Scientist: A tyrosine on a target helix, its ring open to packing and its hydroxyl to hydrogen bonding, marks this site on a DUF2726 domain-containing protein from Ruminococcus.

The target is: MNNTYNPLPQYKQMQYINTYGFYPYKERKLLTNNEYRFYYNLVQLADKYNLSVQVKMRLADIIEVDKCKITNQEYMSYFGKIKSKHIDFVLTHKYTMQMIAAIELDDKSHEKQKRIERDAFVNNALTAAGIDFIRSYNFNINSLEPILIYILRKKNIIK

The starting nanobody is: EVQLVESGGGLVQAGGFLRLSCELRGSPVTKYFIAWFRQAPGKEREFVAGMDRDGNPLEFVKGRFTISRDNAKSTVYLQMSSLKPEDTAIYFCARFVLTIITLDDDYYDYWGRGTQVTVSS

Backbone model:
């Protein structure tokens, strides 16, 4: 079967119909159960250092194309590479909203080379923008605090 | 060609000291995140310490292991103190070219052959 739906009969879809058309949309959960458990622990860690946790942030809200280095035609190509990408979590300073770190949750079930190749664009884009970026796998919060301390010291936020 | 050469391992009594060296041949140490990993028998490799391009340390064995470097010698050091039998492992030096901070050994592209550290009780 290709990408076709077997839509419900029109009379069974009344909740999606109004005077302007058909709107077949329903709520989805923002985080999976595993993501929520990681988030819960991440918030507690972040609070310890006066940081806030942002979830599911668009990459294009974190970095931007440097317009001074490219043409208008090139701009749309580079913007297209980031416009549909998201970062799982972002840490910001609680009071200034300074960007502290981006965090992705990885799953080691993928082949090593395919995982690295898939992730290469985001890794290189964040590196070029000078954003500290943490890849955490298996939802392991315990190893995250030393990394966070390292980032905060590097940024002269803590001693 | 890039080469990482570890040295300084050996047998030491508990409470003792060792200094491991990792010489990066073929490129300046200041261009990479250089990390020490260790692998005990029957266990997965685990991150021990690393140093970024600007010389900022990331250290997981609090109060006992210190990372430093000598840019002129293109060498990174792991100073190990108050050694315990559970520190017994093969210690590997590895490098990573991006500024991404990761403990995932899959991201490190060049590895030394390792140096054995054995801590007797």
């Amino acid at each position: 079967m290709n990408n076709t739906y077997n839509p419900l009969p029109q009379y069974k879809q009344m909740q999606y119909i109004n005077t302007y058309g058909f709107y077949p949309y329903k709520e989805r959960k923002l985080l999976t159960n595993n993501e929520y458990r990681f988030y819960y622990n991440l918030v507690q860690l972040a609070d310890k250092y006066n940081l806030s946790v942002q979830v599911k942030m668009r990459l294009a809200d974190i970095i931007e194309v440097d317009k001074c280095k490219i043409t208008n035609q090139e701009y749309m190509s580079y913007f297209g590479k980031i416009k549909s990408k998201h970062i799982d979590f972002v840490l910001t300073h609680k009071y200034t909203m300074q960007m502290i770190a981006a965090i992705e949750l990885d799953d080691k079930s993928h082949e090593k080379q395919k995982r690295i190749e898939r992730d290469a664009f985001v890794n290189n884009a964040l590196t070029a923008a000078g954003i500290d970026f943490i890849r955490s796998y298996n939802f392991n919060i315990n190893s995250l605090e030393p990394i966070l301390i390292y980032i905060l010291r590097k940024k002269n936020i803590i001693k | 060609e890039v080469q990482l050469v570890e040295s300084g391992g050996g047998l030491v009594q508990a409470g003792g000291f060792l200094r491991l060296s990792c010489e990066l041949r073929g490129s300046p140490v200041t261009k990479y995140f250089i990390a020490w990993f260790r692998q005990a028998p029957g266990k997965e490799r685990e991150f021990v310490a690393g140093m970024d391009r600007d010389g900022n340390p990331l250290e997981f064995v609090k109060g006992r292991f210190t990372i430093s470097r000598d840019n002129a010698k293109s060498t990174v050091y792991l100073q190990m103190s108050s050694l315990k039998p559970e520190d017994t492992a093969i210690y590997f030096c590895a490098r990573f070219v991006l500024t991404i901070i990761t403990l995932d050994d899959d991201y490190y592209d060049y590895w030394g052959r390792g140096t054995q550290v054995t801590v007797s009780s």

Numbering runs sequentially along each chain. How do the two meet?

Colleague: The binder's CDR2 lies against that tyrosine, Y150, while CDR3 pairs with the target strand at F133 and reaches the target's basic K108 and R115. Every structure and outcome here is computed, with nothing measured at the bench.

Scientist: Call the best design at each stage the parent. What does L58→D in CDR2 do?

Colleague: It makes a far poorer predicted binder. Leucine rests against target P146, I147 and Y150, whereas the aspartate design cannot be placed reliably. Burying a charge on that nonpolar patch is probably costly.

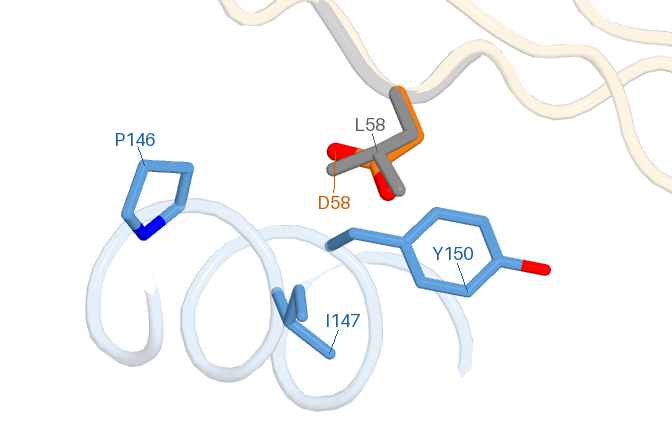
L58→D, laid onto the parent's pose, with the old side chain gray, the new one orange and target P146, I147 and Y150 blue. In every panel, a dashed line is a polar contact in that particular model; only those that persist from model to model count as bonds in the text.

Scientist: And L58→W?

Colleague: Far inferior by the score, again without a dependable pose. Tryptophan is hydrophobic, but may be too bulky for the space leucine fills.

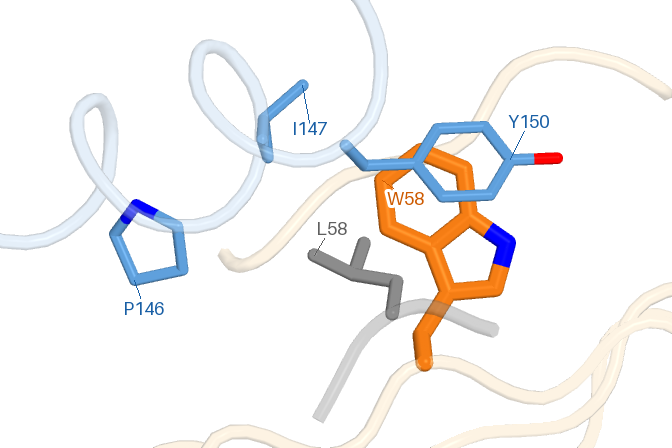
L58→W beside target P146, I147 and Y150.

Scientist: What about D105→Q in CDR3?

Colleague: That is a better predicted binder and becomes the parent. Aspartate forms a salt bridge with target K108, while glutamine has no lasting contact, so the contacts don't explain the gain. Perhaps it eases repulsion among the binder's three consecutive aspartates.

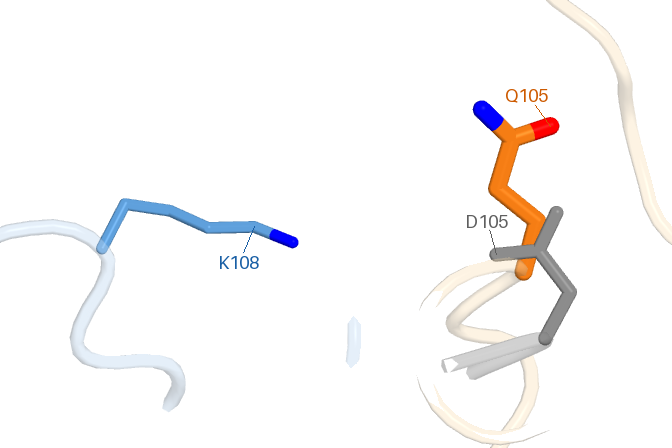
D105→Q with target K108.

Scientist: Suppose CDR3 takes I101→V and D104→G together.

Colleague: The design is far inferior by the score, and its placement is uncertain. I101 pairs its backbone with target F133 and R135 and nestles against I134, I147, Y150 and I151; binder D104 bridges to target K108 and R115. Reduced packing, lost charge or both could be responsible.

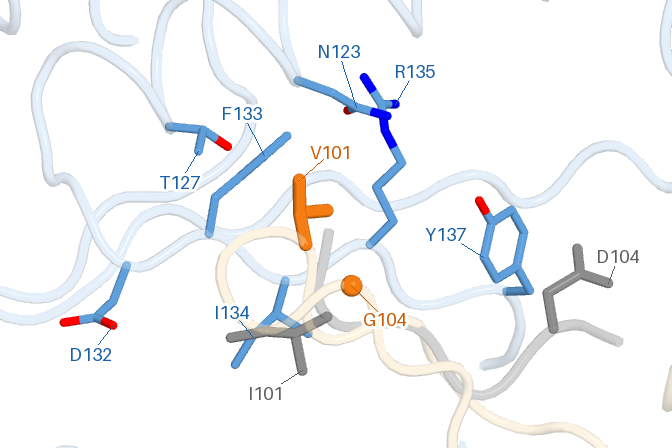
I101→V and D104→G near target N123, T127, F133, R135 and Y137.

Scientist: How do I100→W and L103→G fare in that loop?

Colleague: They give a poorer predicted binder. Tryptophan keeps isoleucine's contacts with target D119, N123 and F133 and adds A120, but glycine gives up leucine's contact with target I147 and may loosen the loop. Neither swap is isolated.

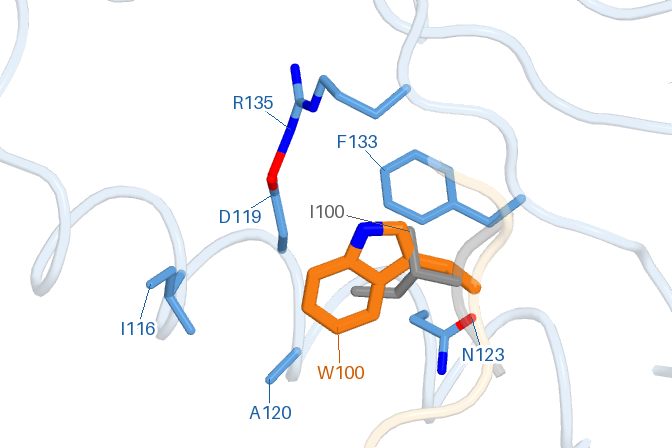
I100→W among target D119, A120, N123 and F133.

Scientist: What happens with N56→R in CDR2?

Colleague: By the score, it is inferior. Both side chains lie against target Y150 and K154, and arginine may be repelled by that lysine. Binder I101 also loses touch with target I134.

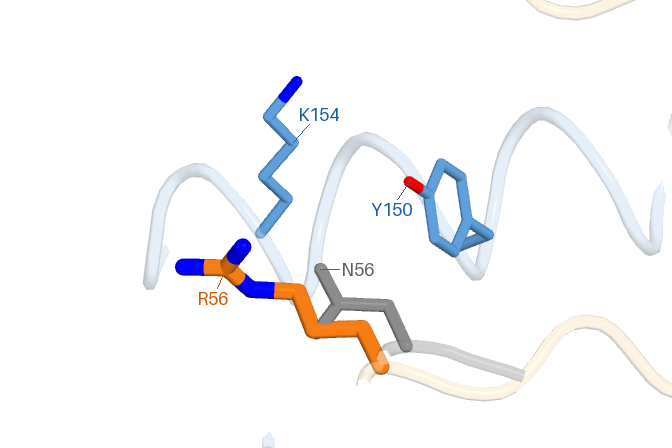
N56→R beside target Y150 and K154.

Scientist: And next door, P57→Y?

Colleague: A poorer predicted binder results. Either residue only grazes target Y150, and binder I101 again loses target I134. Removing proline may relax the loop, but the local contacts offer no explanation.

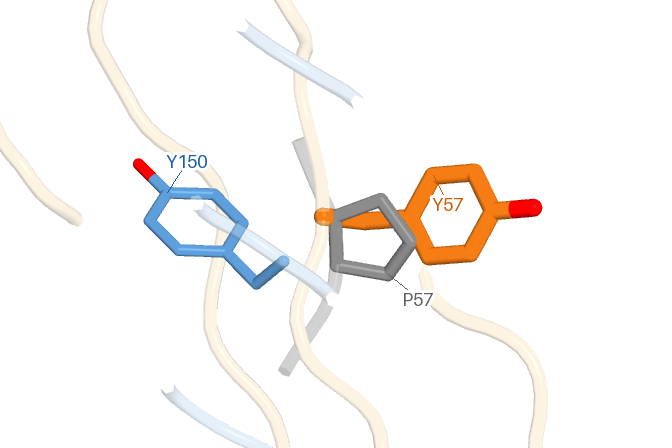
P57→Y with target Y150.

Scientist: What if P57→Y comes with F96→K in CDR3?

Colleague: That design is superior by the score, and both swaps carry forward. Y57 brushes target Y150 and now R153, while neither residue at binder position 96 holds a target contact. Since P57→Y alone loses on the same parent, F96→K makes the difference here, perhaps through loop shape or overall charge.

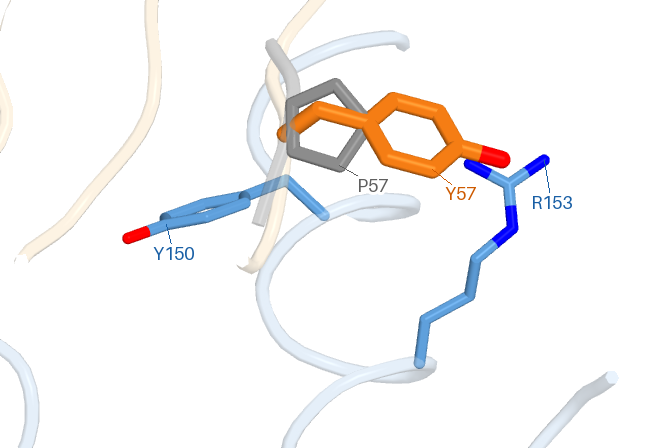
P57→Y with target Y150 and R153.

Scientist: How does L58→D do on this parent?

Colleague: It is a far poorer predicted binder here too. Leucine's fit against target P146, I147 and Y150 gives way to an uncertain pose, again suggesting that the patch disfavors charge.

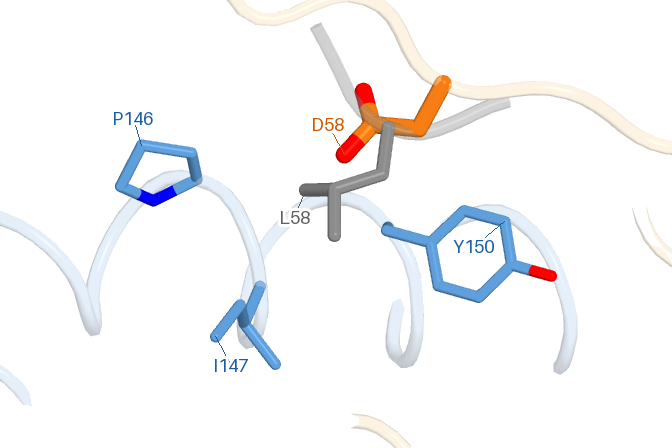
L58→D near target P146, I147 and Y150.

Scientist: Take I101→F with D106→V, both in CDR3.

Colleague: The pair is far inferior by the score. Phenylalanine retains only target I147 and loses the backbone pairing, possibly because its ring doesn't fit. Valine touches target I116 in place of aspartate's contact with K112 and salt bridge to R115. Either change could account for the drop.

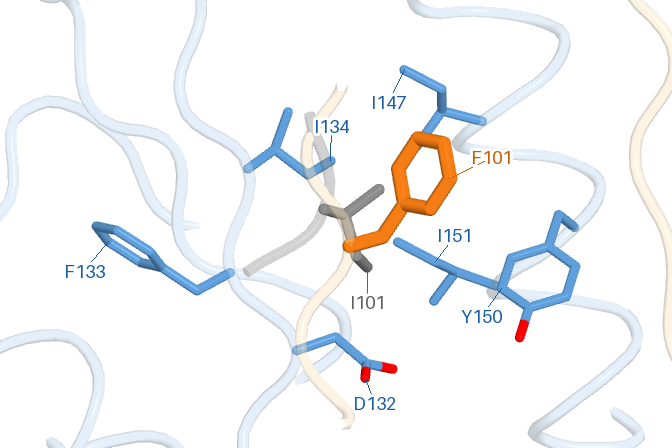
I101→F among target F133, I134, I147, Y150 and I151.

Scientist: What of F33→T in CDR1 with E59→M in CDR2?

Colleague: They make a far poorer predicted binder. The original residues merely skim target Y150 and P146, respectively, and their replacements hold no contact. Yet binder I100 shifts from target N123 and F133 to D132 and Y150, so one or both may support CDR3's position.

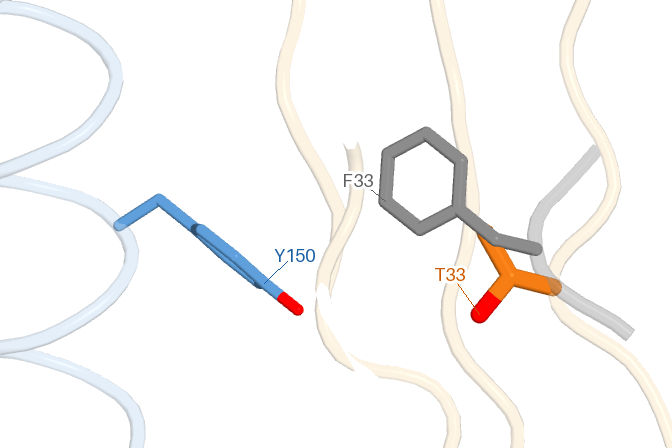
F33→T with target Y150.

Scientist: And Y107→D in CDR3?

Colleague: Far inferior by the score. Tyrosine lies against target I116 and R135 and hydrogen-bonds to D119; aspartate just grazes target Y137. It lacks the ring and probably repels D119. Binder I101 also loses part of its strand pairing.

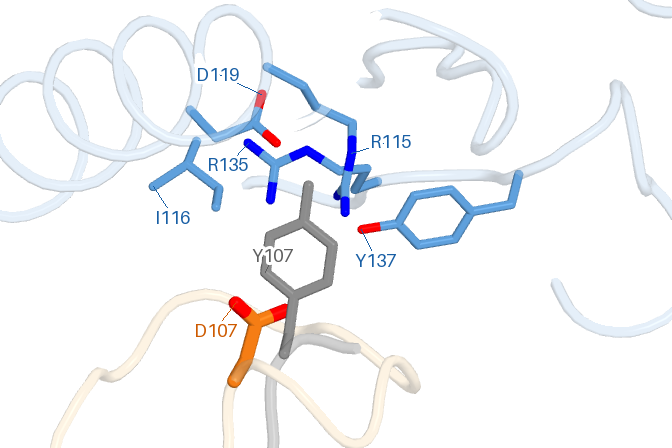
Y107→D near target I116, D119, R135 and Y137.

Scientist: How about L58→A in CDR2 with D106→Y in CDR3?

Colleague: That is a much poorer predicted binder. Alanine keeps target Y150 but no longer reaches P146 or I147. Tyrosine lies against target K112 and I116 without aspartate's salt bridge to R115. The two effects cannot be separated.

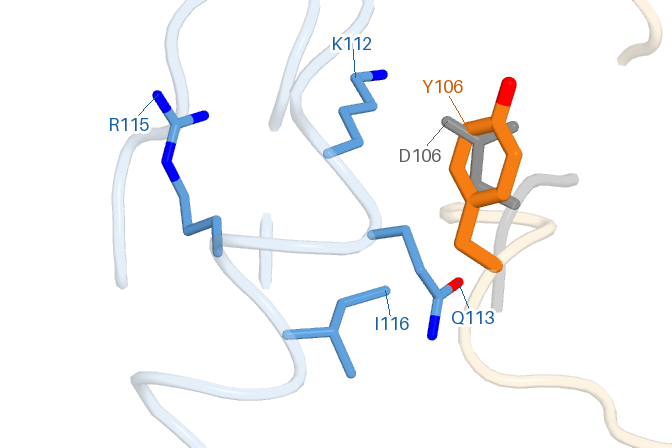
Binder D106→Y beside target K112, Q113, R115 and I116.

Scientist: What does Y107→L give?

Colleague: A design inferior by the score. Leucine keeps target I116 but loses R135 and the hydrogen bond to D119. The drop is smaller than with aspartate, suggesting that nonpolar packing does part of tyrosine's job.

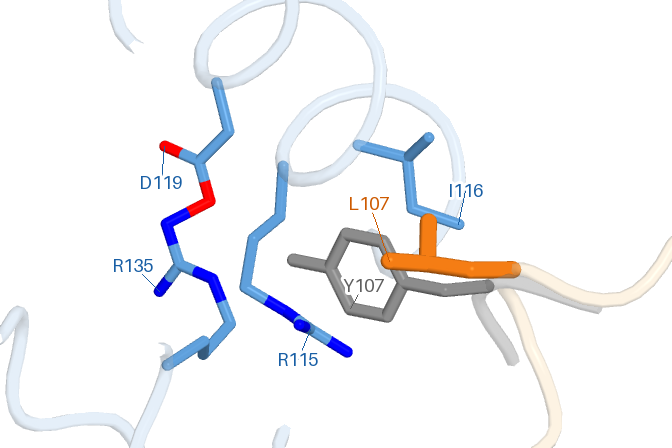
Y107→L near target R115, I116, D119 and R135.

Scientist: Consider I100→L with L103→I in CDR3.

Colleague: This is a better predicted binder and becomes the parent. L100 keeps target N123 and F133 while trading R135 for D119. Binder residue 103 moves from target I147 to Y137, and binder T102 settles against target R135. Both swaps preserve size and hydrophobicity, so branching probably improves the fit, though neither earns the credit alone.

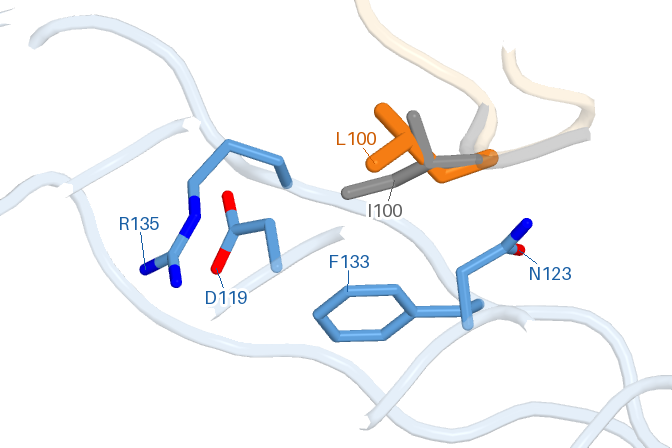
I100→L among target D119, N123, F133 and R135.

Scientist: And D106→P with Y107→H, further along CDR3?

Colleague: By the score, far inferior. Proline forfeits aspartate's salt bridges to target K108 and R115. Histidine only brushes target N123, where tyrosine engages I116, D119 and R135. Proline may also distort the loop.

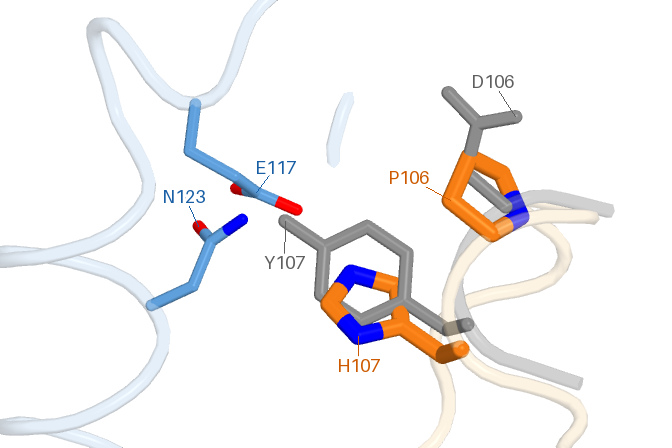
Binder Y107→H and D106→P near target E117 and N123, with the parent laid onto the new pose.

Scientist: What comes of D52→L in CDR2?

Colleague: A far poorer predicted binder. Leucine still touches target Y150 but cannot hydrogen-bond to it as aspartate does. Binder D54 takes up a bond to Y150, while CDR2 loses contacts with target P146, R153 and K154, suggesting that D52 helps align the loop.

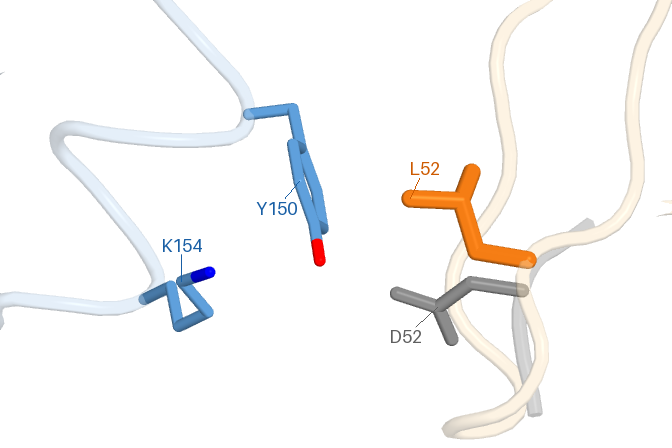
D52→L beside target Y150 and K154.

Scientist: How does N56→S in CDR2 fare with T99→I in CDR3?

Colleague: The design is far inferior by the score. Serine retains target Y150 and K154, while isoleucine exchanges threonine's hydrogen bond to target N123 for packing against T127. Binder Y57, L98 and L100 each lose a contact too, so the cost may be spread out.

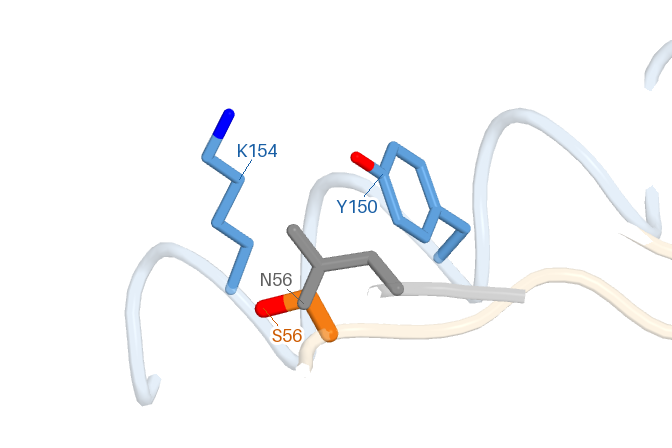
N56→S beside target Y150 and K154.

Scientist: Which design is best overall?

Colleague: The one carrying P57→Y, F96→K, I100→L, L103→I and D105→Q. It is a far better predicted binder than the start, with a confidently modelled interface.

Its sequence is: EVQLVESGGGLVQAGGFLRLSCELRGSPVTKYFIAWFRQAPGKEREFVAGMDRDGNYLEFVKGRFTISRDNAKSTVYLQMSSLKPEDTAIYFCARKVLTLITIDQDYYDYWGRGTQVTVSS

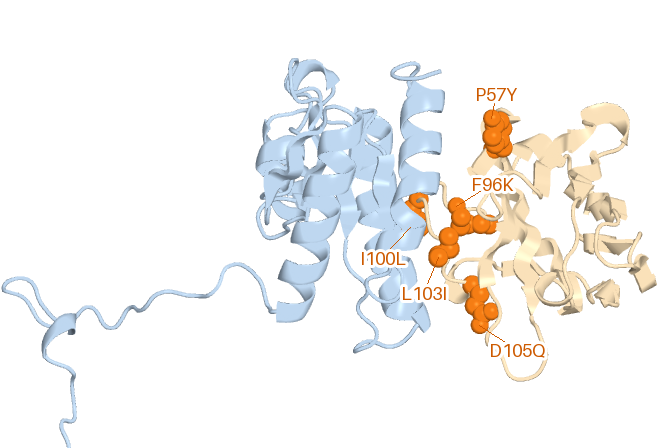
The whole final complex, with the target pale blue, the binder pale orange and side chains that differ from the start as orange spheres.

Scientist: So what does this target want from a binder?

Colleague: The predictions favor a closely fitted nonpolar center with polar contacts around it. Binder I101 pairs with the target strand while its side chain meets the helix bearing Y150. On that helix, they favor a medium-sized hydrophobic residue at binder 58, alongside framework F60, and a hydrogen-bond acceptor at 52.

Elsewhere in CDR3, they favor aliphatic residues at 100 and 103, and a tyrosine at 107 that both packs and bonds to target D119. Acids at binder 104 and 106 appear to suit target K108 and R115, though that evidence comes from paired swaps; the acid at 105 is dispensable.

They disfavor aspartate or tryptophan at 58, leucine at 52, arginine at 56, an acid at 107 and the paired swaps that resize I101. Positions with little target contact also deserve care, since changes there move the predictions in both directions.